A minibinder for a Colletotrichum calcineurin-like phosphoesterase

The surface the binder covered was a broad stretch of strands and loops on a calcineurin-like phosphoesterase from Colletotrichum. All the structures and binding outcomes we will look at came from computer prediction, and none was measured.

Here is the target: MQYPQSSTGEYALLFREQYAVPDTKITILGCTLFSAIPAHAMTPVSNGLNDFRSIDGWTMEEHCREHQEDLRWLNDRVKSIASADPESKIVILTHYSPTVDSRAVEARHANNPLRFGFQTNLPNEDCWTSRNVKLWAFGHTHFNCDFTDEKSGTWVYTNQRGYNFESAAGFRQDHFLNLD

And here is the 94-residue starting binder: LRIQIITITVPRGKTLEELLSSPEFREELKEEIAESLRNNPRMLEKFLENFDEILDEELERVRRGERGKLGKFGFPLFYRYDIDTLMVVIMEKE

Structure prediction before any mutation:
């Protein structure tokens, strides 16, 4: 017997991806996000961040442009979803960090100029401030966190595991998040 | 609905293409997801049946320069890969 196809087995192959979870009020939004890199940090980030060494032809200009396009898309999607149904719950998945909160970054990196290459402060963006955004999970920081932003109520979460070893610090096998 | 999220980070000095091509990485990823699915045998079976084919498809997408994919092995399993991460999302209705 095959699983029901209407709620399982579908693939989303979209750049800037949206998935409405069947039979729920939950929508998942996914994008890379990238980050806002101020002029003074561009050279150190370009020299120090693996992203610019690992991606052939990837430039600082492309990184910053893609950040603005992803952010615009997230804001538009969050606004549209919330307007269509104020009871909607939104889960955002990004590669880059949406916050500069000290709980989301290893203390030794808090003042590192490279931080602009993996995190962005979004205090006035709809995708951050919306009460419909319940969970925002990310990666890239190599530092695990689990907290609720007191102002927005958004649950900020990472559960990052390395390759070729059992786990990174703070990785939790079988940790489920309830979105009731 | 409850959600499990596992993010796998590409090691320094490697690329996502290299990892998706690596039998050692594929086996490690398969074991990690299979362990997370151990209490859902229907989903585990579907996952194991499709894993290699889906990874082969994702490798071709990476080679074409496609990024920011959300893929599923079957509900409730999602994954997303990007510049240097794979994010596995497992969703279960309670």
């Amino acid at each position: 017997m095959q699983y029901p196809q209407s709620s399982t087995g579908e693939y989303a192959l979209l750049f800037r991806e949206q998935y409405a979870v069947p039979d729920t009020k939950i929508t998942i939004l996914g994008c890379t996000l990238f980050s806002a890199i101020p002029a003074h940090a561009m050279t150190p980030v370009s020299n120090g961040l693996n992203d610019f060494r690992s991606i052939d032809g990837w430039t600082m200009e492309e990184h910053c442009r893609e950040h603005q396009e992803d952010l615009r898309w997230l804001n538009d999607r969050v606004k549209s979803i919330a307007s269509a149904d104020p009871e909607s719950k939104i889960v955002i998945l990004t590669h880059y960090s949406p916050t500069v909160d000290s709980r989301a970054v290893e203390a030794r990196h808090a003042n590192n100029p490279l931080r602009f290459g993996f995190q962005t402060n979004l205090p006035n963006e709809d995708c951050w401030t919306s009460r419909n955004v319940k969970l925002w999970a990310f990666g890239h920081t190599h530092f695990n966190c689990d907290f609720t932003d007191e102002k927005s109520g958004t649950w900020v979460y990472t559960n990052q595991r390395g390759y070729n070893f059992e786990s990174a610090a703070g990785f939790r096998q079988d940790h489920f998040l309830n979105l009731d | 609905l409850r959600i499990q999220i596992i993010t796998i980070t590409v090691p320094r000095g490697k690329t996502l293409e290299e990892l998706l091509s690596s039998p050692e990485f594929r086996e490690e990823l398969k074991e990690e997801i299979a362990e997370s699915l151990r209490n859902n045998p229907r989903m585990l079976e579907k996952f194991l049946e499709n894993f290699d084919e889906i990874l082969d498809e994702e490798l071709e997408r990476v080679r074409r320069g496609e990024r920011g994919k959300l893929g599923k092995f079957g509900f409730p399993l999602f994954y997303r890969y990007d510049i240097d991460t794979l994010m596995v999302v497992i969703m279960e209705k309670e």

The binder's first strand ran along target N159 to R161, with its second helix nearby. Its other strands faced the target from E17 to T32 and around H95. Each variant carried two binder mutations and was compared with the running best, initially this starting design.

Variant 1. Relative to the running best, R to E at position 80 with T to I at position 85 made the predicted interaction weaker. Binder R80, on the third strand, had packed against target C31 and hydrogen-bonded to its backbone, and glutamate did neither. On the fourth strand, isoleucine still touched target H95 but could not keep threonine's hydrogen bond. Either loss may have mattered, and the binder shifted. Neither mutation was kept.

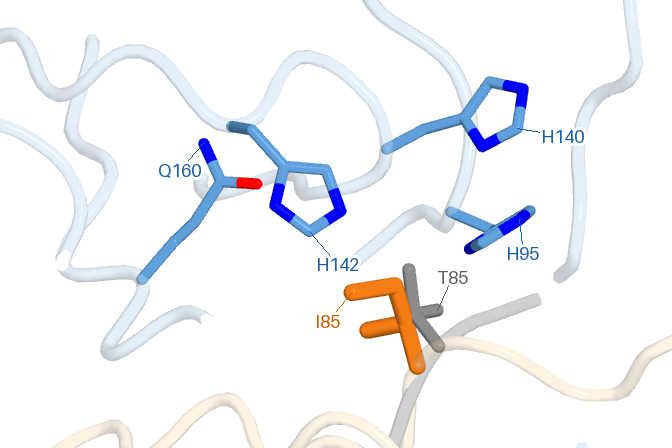
T to I at position 85 near target H95, H140 and H142, with the old side chain gray, the new one orange and target residues blue. Dashes in these pictures mark polar contacts in a single prediction; the text goes by what most predictions agree on, which may be fewer bonds.

Variant 2. After E to A at position 24 and E to R at position 32, both in the second helix, predicted affinity was about the same. Binder E24 had hardly touched the target. Binder E32 lost its salt bridge to target R161, and the arginine put like charges together, but it packed on F165 and bonded to the G162 backbone, perhaps in compensation. The starting design stayed.

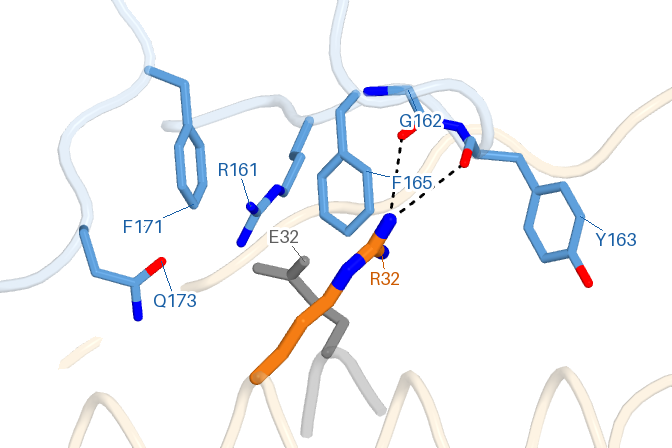
E to R at position 32, with target R161, G162, F165 and Q173.

Variant 3. K to V at position 69 with F to Y at position 78 left the binder's predicted hold tighter. Loop position 69 only grazed target E17, before and after. On the third strand, binder F78 had rested on target Y19, and in a shifted pose tyrosine also reached I28 and L93. That broader hydrophobic contact was a plausible cause, though the mutations were not tested separately. This became the running best.

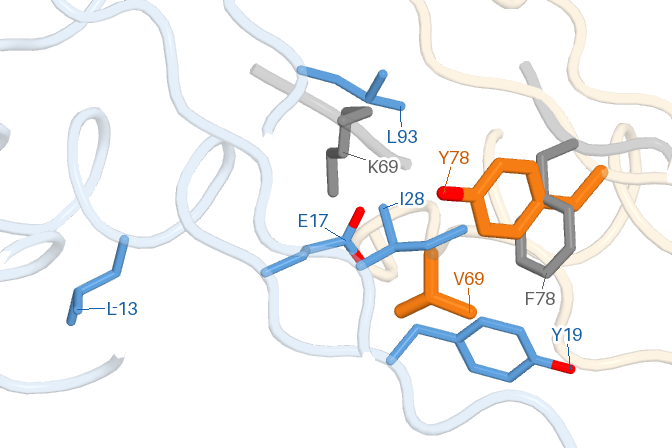
F to Y at position 78 and K to V at position 69, with target E17, Y19, I28 and L93.

Variant 4. For Y to V at position 81 and D to S at position 82, the prediction was a loss of affinity. Both sat on the third strand, where binder Y81 had only brushed target F15. Binder D82 had hydrogen-bonded to target T32 and H95, whereas the shorter serine merely touched H95. Losing those bonds may have loosened the pose, which shifted. We leave this pair behind.

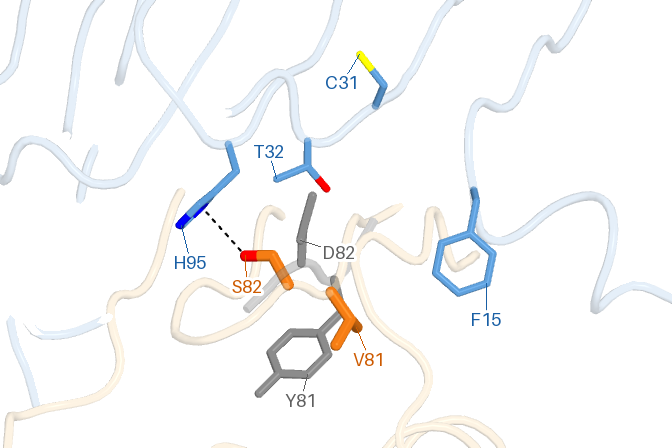
D to S at position 82 and Y to V at position 81, with target F15, T32 and H95.

Variant 5. Against the running best, the variant with G to L at position 71 and R to H at position 80 lost on predicted affinity. Leucine, on the second strand, found target A12. But binder R80 had by now been bonding to the target's F15 backbone, pairing with E17 and packing on G30 and C31. Histidine, shorter and mostly neutral, made no lasting contact in the shifted pose. The running best stood.

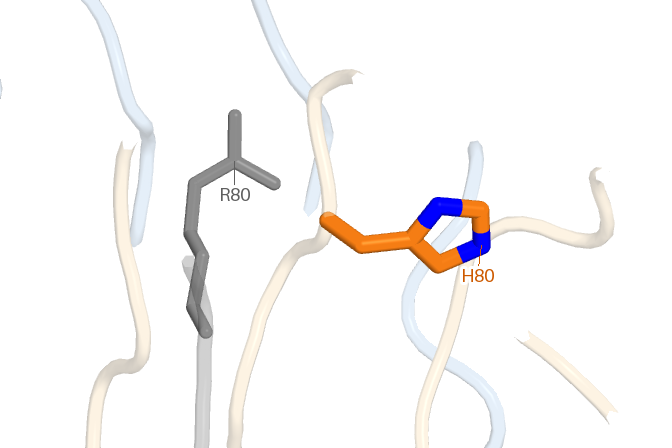
R to H at position 80, with the old binder laid onto the new pose and no target residue close enough to draw.

Variant 6. With N to S at position 39 and R to F at position 80, predicted affinity improved. Loop position 39 stayed at the fringe of the interface. Phenylalanine gave up arginine's polar bonds but packed against target G30, C31, L93, T94 and H95, suggesting that a nonpolar ring filled this site better. Binder V69 and L70 also gained packing nearby. Both mutations were carried forward.

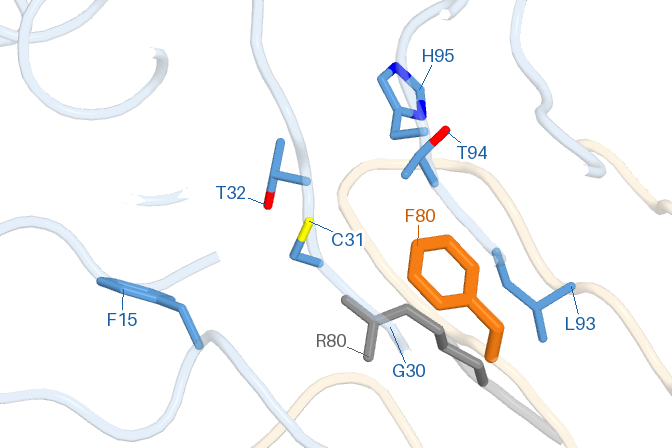
R to F at position 80, with target G30, C31, L93, T94 and H95.

Variant 7. R to K at position 12 with E to I at position 35 weakened the predicted interaction. Binder R12, in a loop, had formed a salt bridge with target D51, which lysine failed to keep despite its charge. Arginine's longer reach may have been needed. In the second helix, isoleucine only skimmed target Q173, where glutamate had packed. The pose moved, and the pair was dropped.

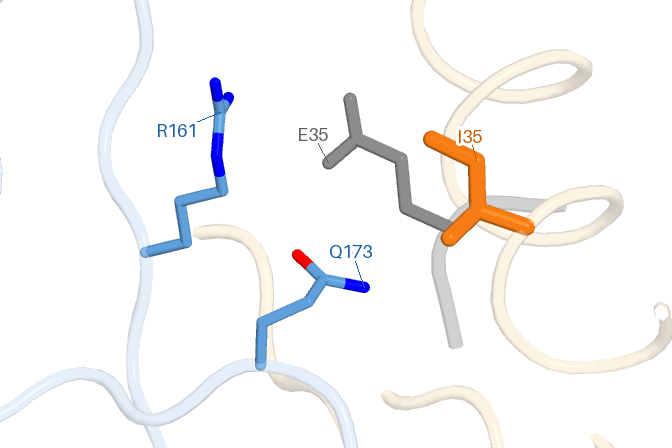
E to I at position 35, with target R161 and Q173.

Variant 8. After F to H at position 80 and D to N at position 82, predicted affinity was lower. Asparagine preserved aspartate's contacts, including the hydrogen bond to target T32. Histidine kept target G30 and C31 but lost L93, T94 and H95, and binder V69 and L70 lost their backbone bonds to target E17. The smaller, more polar ring was the likelier culprit. Variant 6 remained the running best.

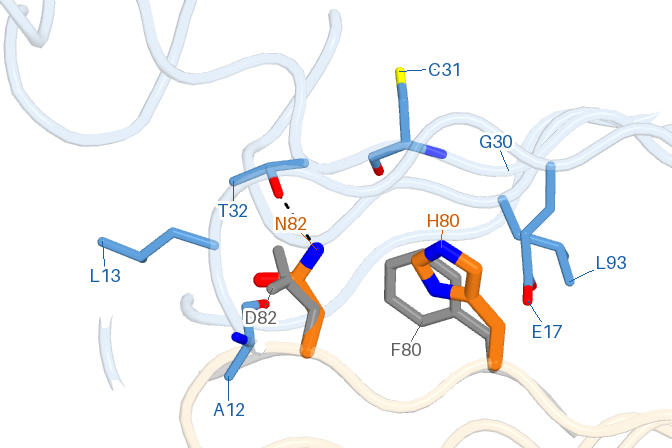
F to H at position 80 and D to N at position 82, with target G30, C31, T32 and L93.

Variant 9. L to Y at position 29 with E to D at position 32 left the predicted hold far looser. Both second-helix residues had packed on target F165, and neither replacement did, although aspartate kept the salt bridge to R161. Tyrosine may have been too bulky and aspartate too short. Together with variant 2, this suggested that packing here counted for more than charge. The pose shifted, and neither mutation survived.

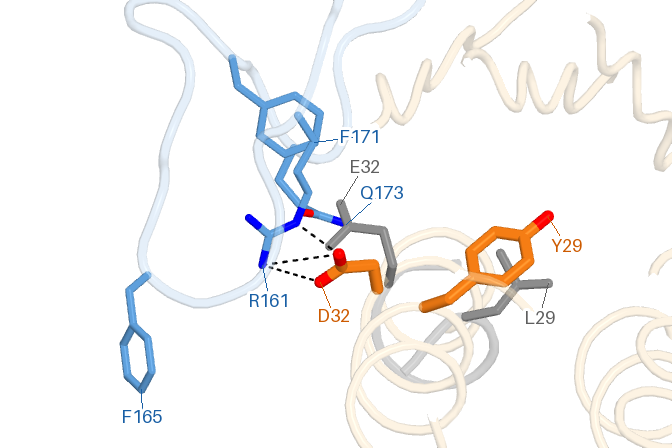
E to D at position 32 and L to Y at position 29, with target R161 and F165.

Variant 10. For R to G at position 12 and L to R at position 70, the prediction was a large loss of affinity. Glycine removed the salt bridge to target D51. Binder L70, on the second strand, had made backbone bonds to target E17 and Y19 while packing on Y19, I28 and G30. Arginine lay toward target L13 and L14 in a shifted pose, probably because a charge suited leucine's greasy site poorly. The pair was set aside.

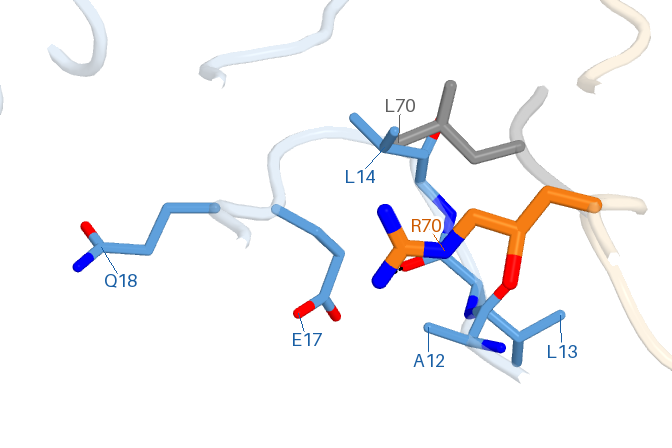
L to R at position 70, with the old binder laid onto the new pose beside target L13, L14 and E17.

Variant 11. The variant with Q to N at position 4 and M to S at position 87 lost heavily on predicted affinity. On the first strand, asparagine kept the contact with target F176 and added H175. On the fourth, binder M87 had reached target L93, A137 and F138, while the small, polar serine reached none. Vacating that hydrophobic patch was the more likely cause. The running best was unchanged.

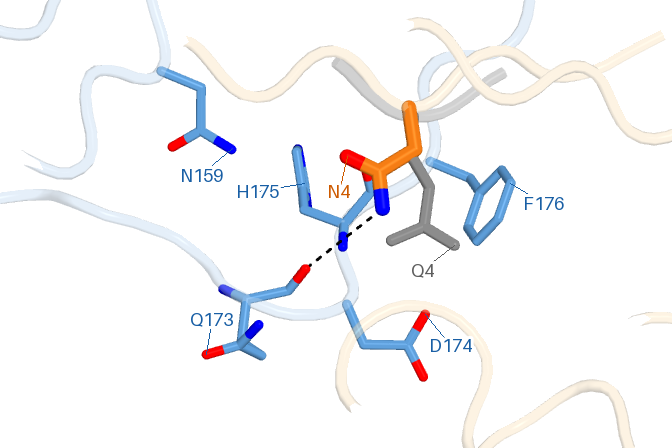
Q to N at position 4, with target H175 and F176.

Variant 12. With E to K at position 28 and R to Q at position 67, predicted affinity improved. In the second helix, lysine packed on target F165 just as glutamate had. Loop position 67 remained barely in touch with target L14. Elsewhere, hydrogen bonds to target N159 and Q173 disappeared, so the contacts did not explain the gain. This became the running best.

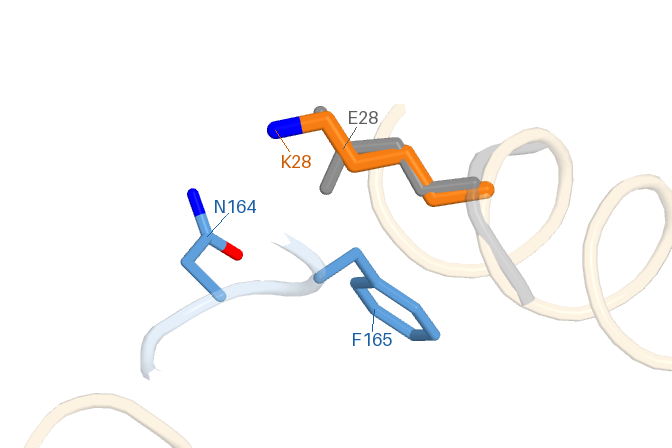
E to K at position 28, with target N164 and F165.

Variant 13. S to G at position 36 with V to T at position 69 made the predicted interaction weaker. Binder V69 had settled against target F15, E17 and G30. Threonine, similar in shape but polar, bonded to the G30 backbone but kept the packing only on F15. Position 36 stayed peripheral, although glycine could have destabilized the second helix. Neither mutation was retained.

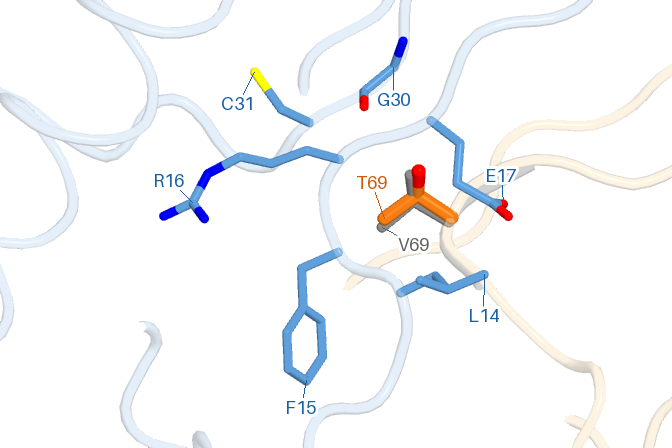
V to T at position 69, with target F15, E17 and G30.

Variant 14. After I to D at position 5 and R to N at position 12, predicted affinity was far lower. Binder I5, on the first strand, had nestled among target A137, Y157 and L177. Aspartate kept only Y157 of these and, despite a new backbone bond to N159, probably paid for bringing charge into a hydrophobic site. Asparagine also lost the salt bridge to target D51. Variant 12 stayed in place.

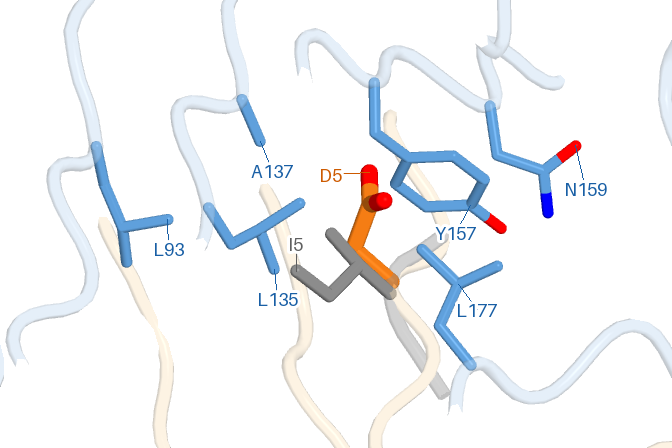
I to D at position 5, with target A137, Y157, N159 and L177.

Variant 15. V to W at position 69 with D to E at position 82 left the predicted hold far looser. Glutamate maintained the contacts with target T32 and H95. Tryptophan left target F15 and G30 for Y19 and I28, where binder L70 had packed, and L70 lost its grip on target E17. The large ring seemed to have pushed the binder into a different pose. This pair was discarded.

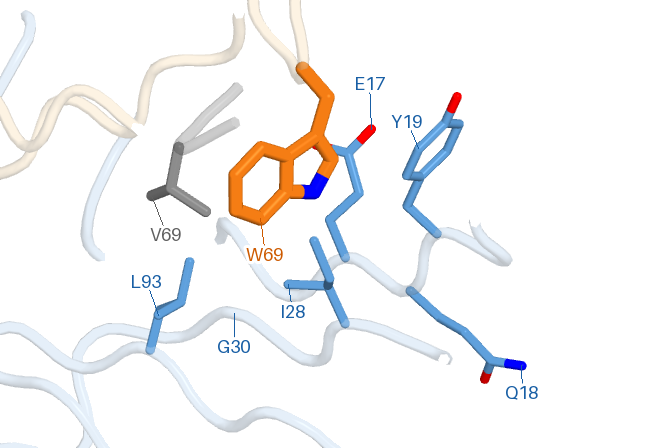
V to W at position 69, with the old binder laid onto the new pose beside target E17, Y19 and I28.

That left variant 12 as the overall best, predicted to bind far better than the start, with a confidently modelled interface. It combined the mutations of variants 3, 6 and 12.

Here is its sequence: LRIQIITITVPRGKTLEELLSSPEFREKLKEEIAESLRSNPRMLEKFLENFDEILDEELERVRRGEQGVLGKFGFPLYYFYDIDTLMVVIMEKE

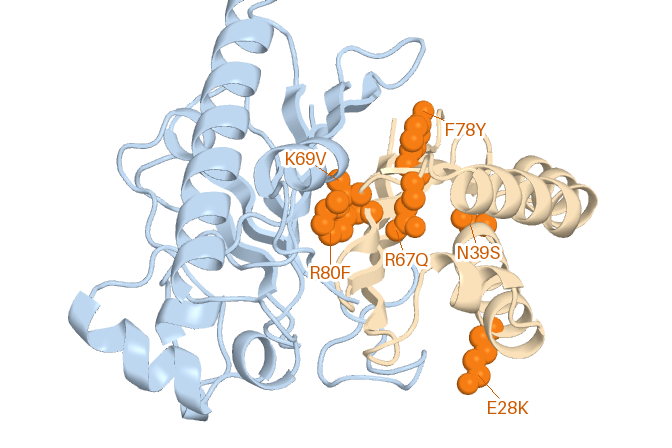
The final complex, with the target pale blue, the binder pale orange and the side chains that differ from the start as orange spheres.

So what did this target want? Because mutations came in pairs, each assignment is an inference. The predictions favored hydrophobic side chains that fitted their sites: binder F80 between target G30 and H95, Y78 and L70 against target Y19 and I28, and a compact V69 beside target F15. They also favored binder M87 on target L93 and F138, I5 among target A137, Y157 and L177, and L29 on target F165, with long side chains beside it at binder positions 28 and 32.

Among polar contacts, they favored keeping binder R12 paired with target D51, D82 bonded to target T32, and T85 bonded to target H95, along with the backbone bonds of the first two strands. They went against charge at binder positions 5 and 70, histidine or glutamate at 80, a small polar residue at 87, and bulky rings at 29 and 69.